# A minibinder for an Afifella outer membrane lipoprotein

Target sequence, possibly one domain of the protein: MHTRYITAAVLLSAAFLAGCQTGIGGREISSPVEGRWMSSDRVFVSTFSNGAMTTEDAKTGAQLATGSYNMAGPQTVEISWYSIATKQQRAATCTLAGSSSMTCRQPGASFTLHRV

Starting binder, 72 residues: SEKVTIEVERKGRKFILKVKVEGEPEVTLNLYKSQNMMFVLIGASDEKKGREIYDKYNDEIFEAIEEAEAAQ

Backbone model:
């Protein structure tokens, strides 16, 4: 009794190149709000990336909100988010102060974020 | 249908909720209103049950919170 096994273990672990890179040339326009921003009371962190915004509990990482943002001027951003806690859509307009601080306003309230 | 009673004590930006679901032990939830806008569940007398109650009775909880805010 003979066993025929053709073990052609061809693991060309060519590191999987994300090899079809077709995005040549132009740098994407990055927004001055891109990155991680902590509330001034250190309770929540908002992350802005590629038009999307998420907010999490700074201590536990639990998601608190998800949303989007658009620049309304060189130092002005409009953000819109869904609050998971209240199930309400909210919006604010934020004004950047330098590269590491912004003040956001909505009817009846304001809040401040700092780049981390 | 289930019956729930919610008592809210407000201490500044903290909201202490005593939630009693008929036939179940009372659970205390501690919420914090960060930056006058973002509510965060920061504790509960029973962490797992508290999360379940917070999620299931979310509408009743925030209605009670709105009433507590309006009274002060």

The site on this lipoprotein is mostly strand surface, with aromatic F44, W81 and F111 and basic K87 and R90. Its loops supply D41, V43, A85 and T86. The binder meets it with strands 3 and 4, the loop joining them, and a helix.

Every structure here is modelled, and every verdict on binding comes from a prediction about the interface, not a measurement. Each round tests swaps in the binder against the reference, the best design so far.

## The helix and the hairpin

What does N58S do in the helix? The calculation favors it, and it becomes the reference. The asparagine only grazes target A85 and K87, whereas serine hydrogen-bonds to K87. That bond may explain the gain, though it comes and goes in later models.

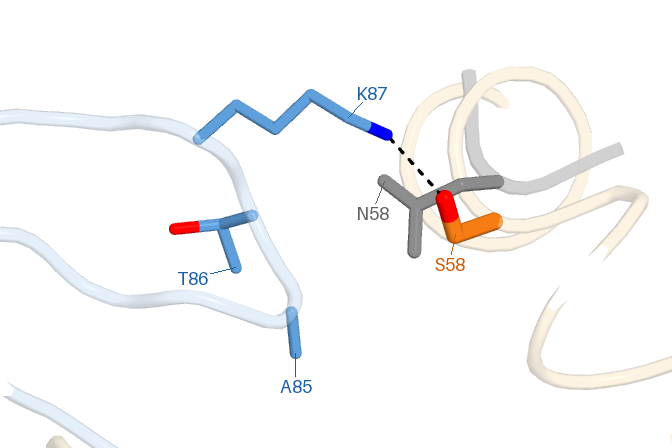
N58S near target A85, T86 and K87, with the old side chain gray, the new one orange and target residues blue. Dashes in these pictures mark polar contacts in a single prediction; the text follows the consensus of the predictions, so the two can differ.

How do Q35H in the loop and M38E in strand 4 fare? The pair is favored and carried forward. H35 lies against target D41 and F111, giving up the glutamine's hydrogen bond to the target T112 backbone. Position 38 leaves target F44 and L64 to hydrogen-bond with W81 and S83 and form a salt bridge with R90. Binder Y32 also gains a hydrogen bond to target D41, and binder N36 settles against target F44 and F111. The glutamate's polar network is a plausible cause, but neither swap is tested alone.

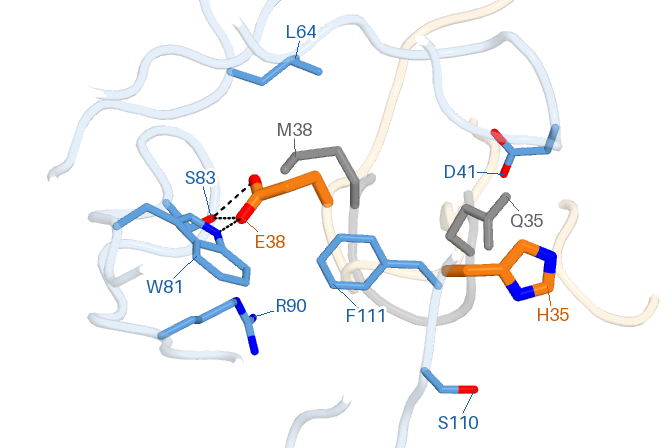
Q35H and M38E with target D41, W81, S83, R90 and F111.

What about R10K in strand 1 with S34A in strand 3? This round is favored, and both swaps stay. Position 10 has no lasting target contact with either side chain. A34 still touches target F44 but loses the serine's hydrogen bond to D41. That bond seems dispensable, and the contacts do not explain the gain.

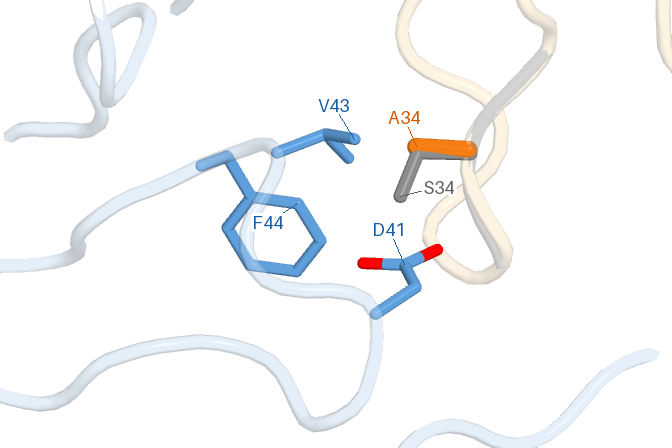
S34A beside target D41, V43 and F44.

## The loop and the helix face

What happens with N36Q and S58R? The calculation strongly disfavors them, and the binder can no longer be placed reliably. In the reference, N36 rests against target F44 and F111, and S58 grazes target A85. A longer amide might crowd the aromatics, or arginine might be repelled by target K87; the round cannot separate these ideas.

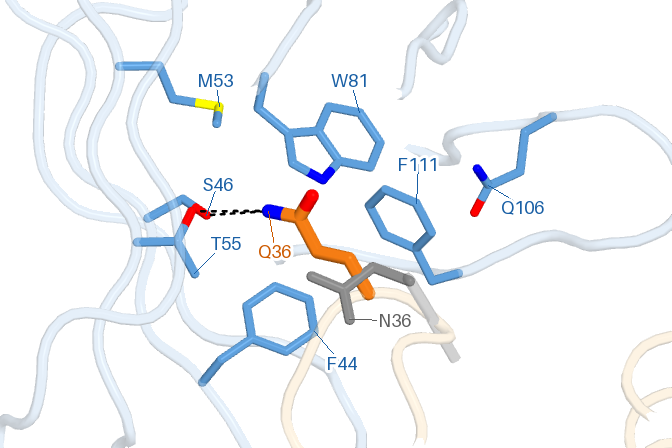
N36Q among target F44, W81 and F111.

How does the loop take H35D and N36S? The pair is strongly disfavored. Both positions keep their aromatic contacts, and D35 makes a backbone hydrogen bond with target D41. However, this brings two negative charges close together, and binder Y32 loses its own bond to D41. Repulsion is a reasonable suspect, although the serine may contribute.

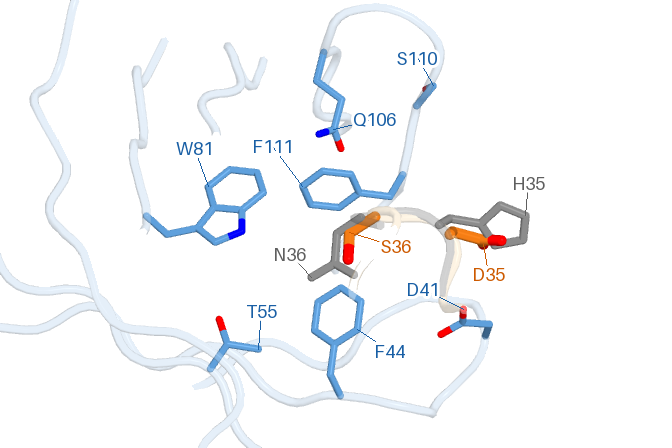
H35D and N36S near target D41, F44 and F111.

What does F62A do in the helix? On its own, it is heavily disfavored. Phenylalanine covers target A85 and T86, while alanine reaches only T86. New contacts elsewhere, including binder S58 bonding to target K87, do not compensate. This patch appears to need a large nonpolar side chain.

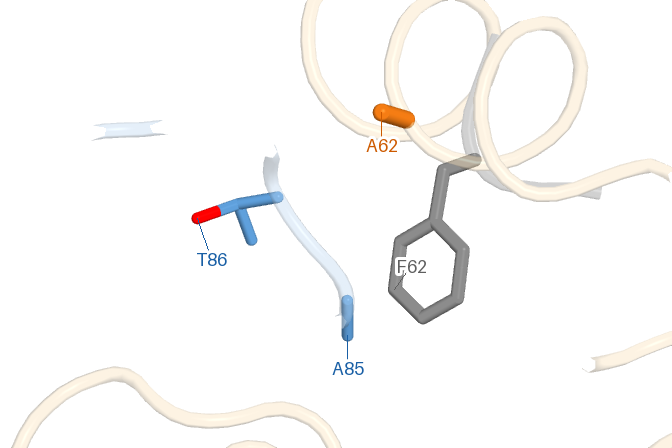
F62A opposite target A85 and T86.

## Across the binding face

How do Y32Q, N36M, E38M and F62M fare together? They are strongly disfavored, and the model finds no dependable arrangement of the complex. The swaps remove the tyrosine that bonds to target D41 and the glutamate that pairs with target R90, while altering the contacts at positions 36 and 62. Lost polar anchors could explain the result, but no swap can be singled out.

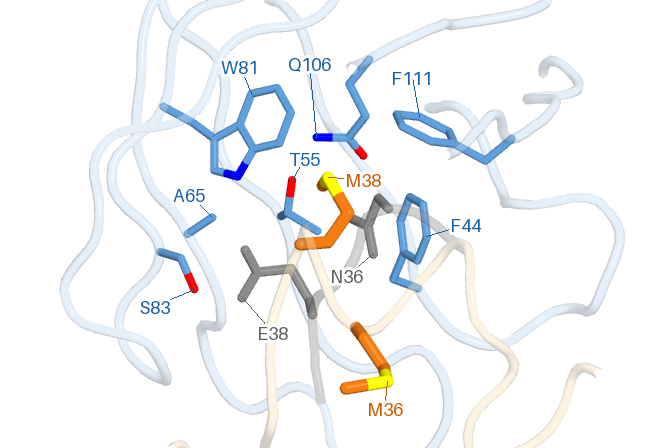
N36M and E38M with target F44, W81, S83 and F111.

And H35M, N36Y, M37Q and V40Q? The calculation disfavors this set by a wide margin, leaving the binder's position uncertain. In the reference, H35 and N36 meet target F111, M37 lies along target R90 and A109, and V40 skims target V43, D57 and L64. Added bulk in the loop or added polarity in strand 4 may disturb that fit.

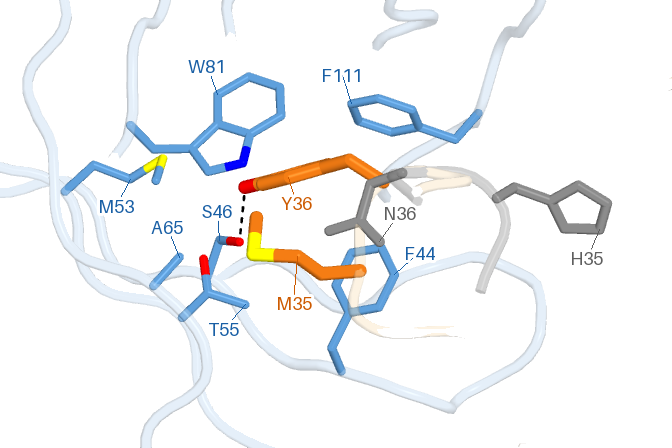
H35M and N36Y near target F44, W81 and F111.

What comes of D59S and F62Q in the helix? They are strongly disfavored. Serine cannot keep the aspartate's salt bridge with target K87 and merely brushes it. Q62, like the earlier alanine, touches target T86 but not A85. Both losses could matter.

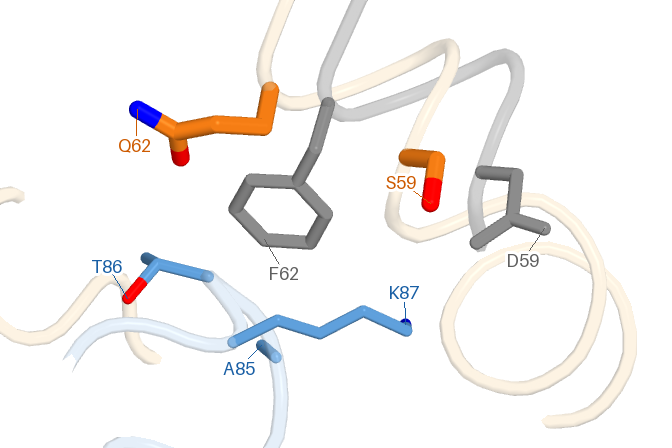
D59S and F62Q beside target A85, T86 and K87.

Where do A34S, M37G, E38M and G50A lead? To a design that is heavily disfavored and has no trustworthy placement. A34S restores a starting residue beside target F44, and position 50 has no steady contact in the reference. More suspect are the flexible glycine, which may weaken strand 4, and the methionine, which cannot form a salt bridge with target R90.

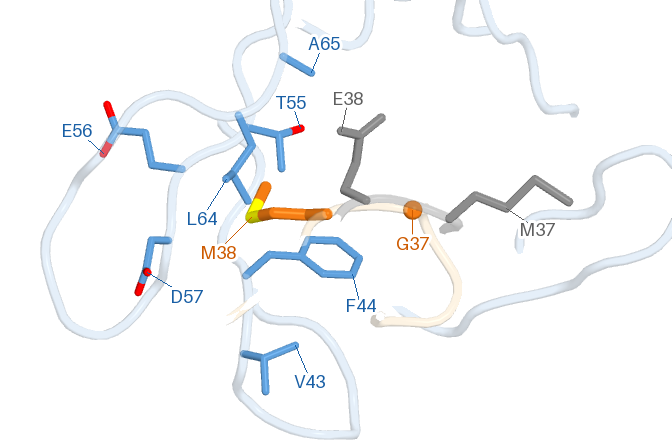
M37G and E38M, laid onto the earlier design's pose, with target V43, F44, D57 and L64.

What does F62M do alone? The calculation neither favors nor disfavors it, so the reference keeps phenylalanine. Methionine holds the contact with target A85 while losing T86. Set beside F62A, this suggests that nonpolar reach toward A85 matters more than an aromatic ring.

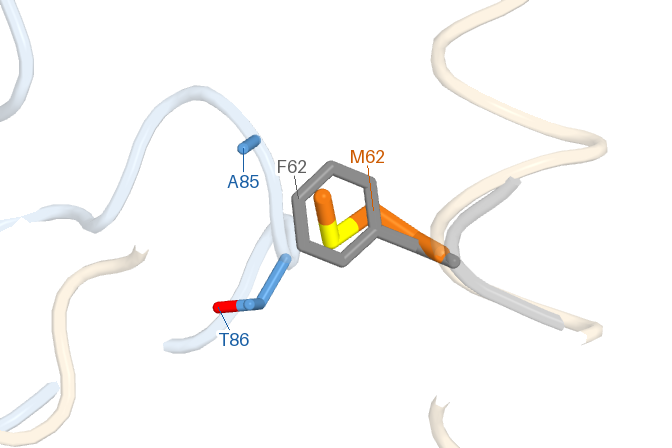
F62M opposite target A85 and T86.

What if F62M comes with I42M, E47K and A68V? The combination is favored, and all four swaps enter the reference. M62 now meets both target A85 and T86, as phenylalanine did. In strand 4, M42 just reaches target V43, while helix positions 47 and 68 remain without steady contacts. Since F62M alone is neutral, the gain probably involves the other swaps, but the contacts do not show how.

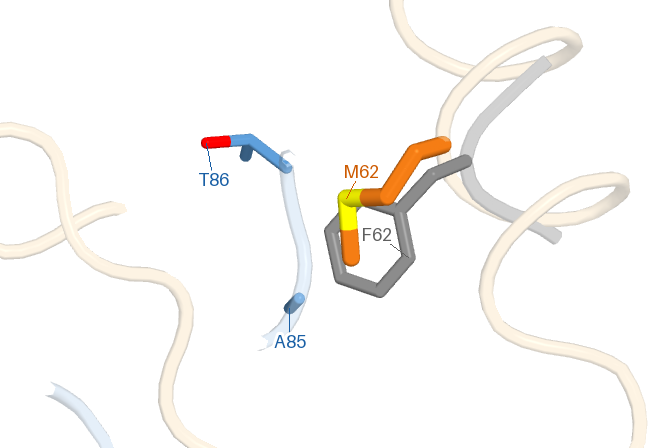
F62M in this combination, with target A85 and T86.

## Strand 4 and its neighbors

How does F39K fare in strand 4? This single swap is strongly disfavored, and the binder has no reliable position with it. The phenylalanine rests against target T86. Lysine replaces a broad nonpolar ring with a flexible, charged chain, which may undo that contact or the binder's own packing.

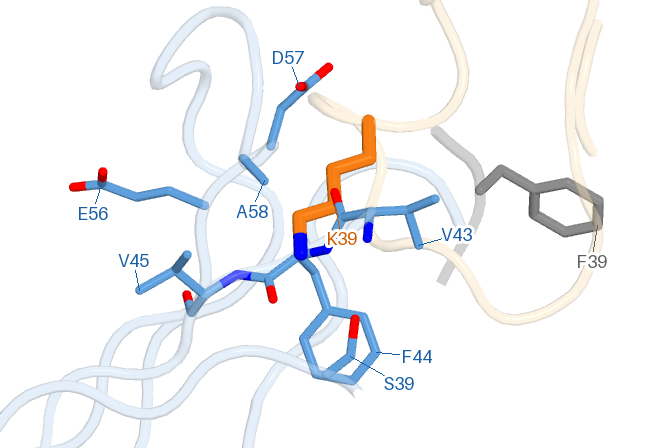
F39K, laid onto the earlier design's pose, with target V43, F44, E56 and D57.

What about N36W with M62F? The calculation strongly disfavors the pair and yields no convincing complex. Phenylalanine at 62 has already served about as well as methionine against target A85 and T86. Suspicion therefore falls on tryptophan, which may be too large for the space N36 fills beside target F44 and F111.

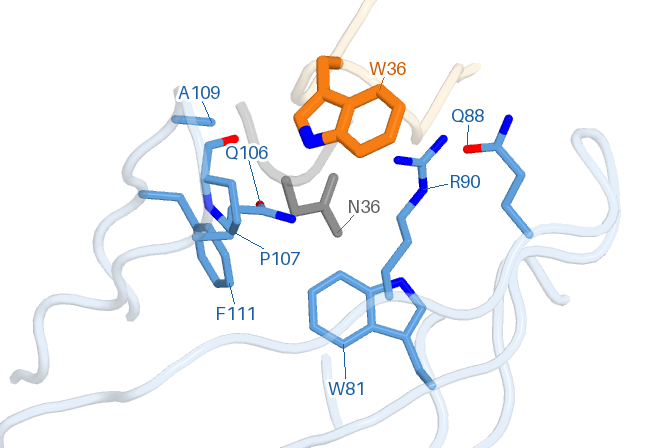
N36W, laid onto the earlier design's pose, with target W81, R90, Q106 and F111.

What do H35F, N36H, E38D and Y54H bring? A heavily disfavored design, whose placement is unresolved. Both loop residues facing target F111 grow, and helix position 54, which grazes target A85, shrinks. Aspartate keeps the charge at 38 but may be too short to link target W81, S83 and R90. The effects cannot be disentangled.

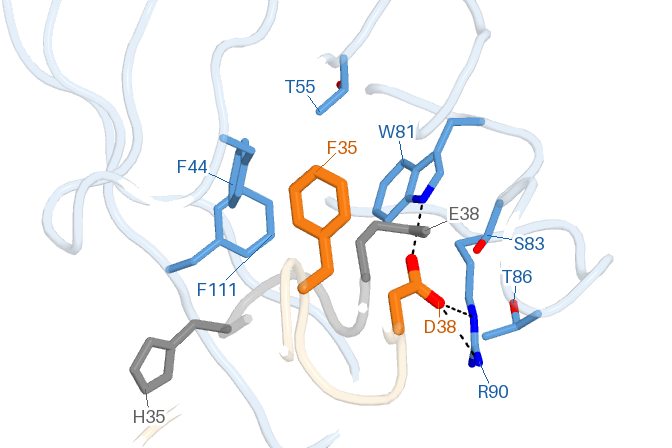
H35F and E38D with target W81, S83, R90 and F111.

How do E38Y, F39V, M42L and Y54I fare? They are strongly disfavored, with no credible fit to the target. Tyrosine removes the charge paired with target R90, and valine offers less surface toward target T86. Positions 42 and 54 have only glancing contacts in the reference, so the first two swaps are likelier causes.

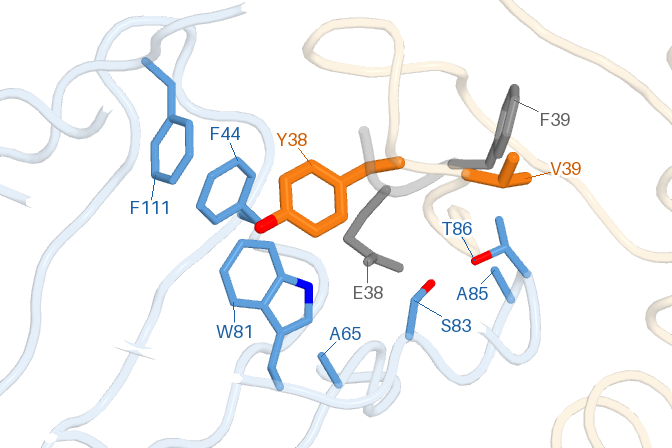
E38Y and F39V near target W81, S83, A85 and T86.

## What the target wants

The best design overall carries R10K, S34A, Q35H, M38E, I42M, E47K, N58S, F62M and A68V. The calculation strongly favors it over the start and models its interface confidently.

Final binder: SEKVTIEVEKKGRKFILKVKVEGEPEVTLNLYKAHNMEFVLMGASDKKKGREIYDKYSDEIMEAIEEVEAAQ

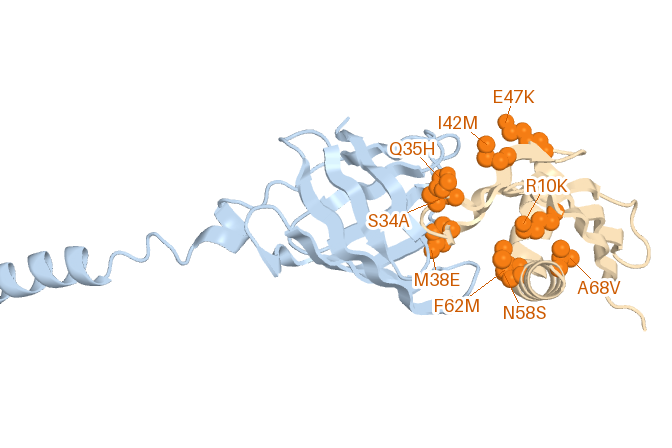
The final complex, with the target pale blue, the binder pale orange and side chains that differ from the start as orange spheres.

The predictions favor a binder that answers the target's basic residues with acids: E38 for target R90, with hydrogen bonds to W81 and S83, and D59 for target K87. Over the target's A85–T86 loop they favor large nonpolar side chains, with phenylalanine at binder position 39 and methionine or phenylalanine at 62. Single swaps support these nonpolar choices, along with serine over asparagine at 58; the evidence for the acids comes from combined swaps.

Around target F44 and F111, the favored binder presents A34, H35 and a compact N36. Its Y32 hydrogen-bonds to target D41, and its M37 lies along target R90, Q106 and A109.

The predictions argue against lysine at binder position 39 and alanine at 62. More tentatively, they argue against an acid near target D41, extra bulk at binder position 36, and any of the tested replacements for binder E38.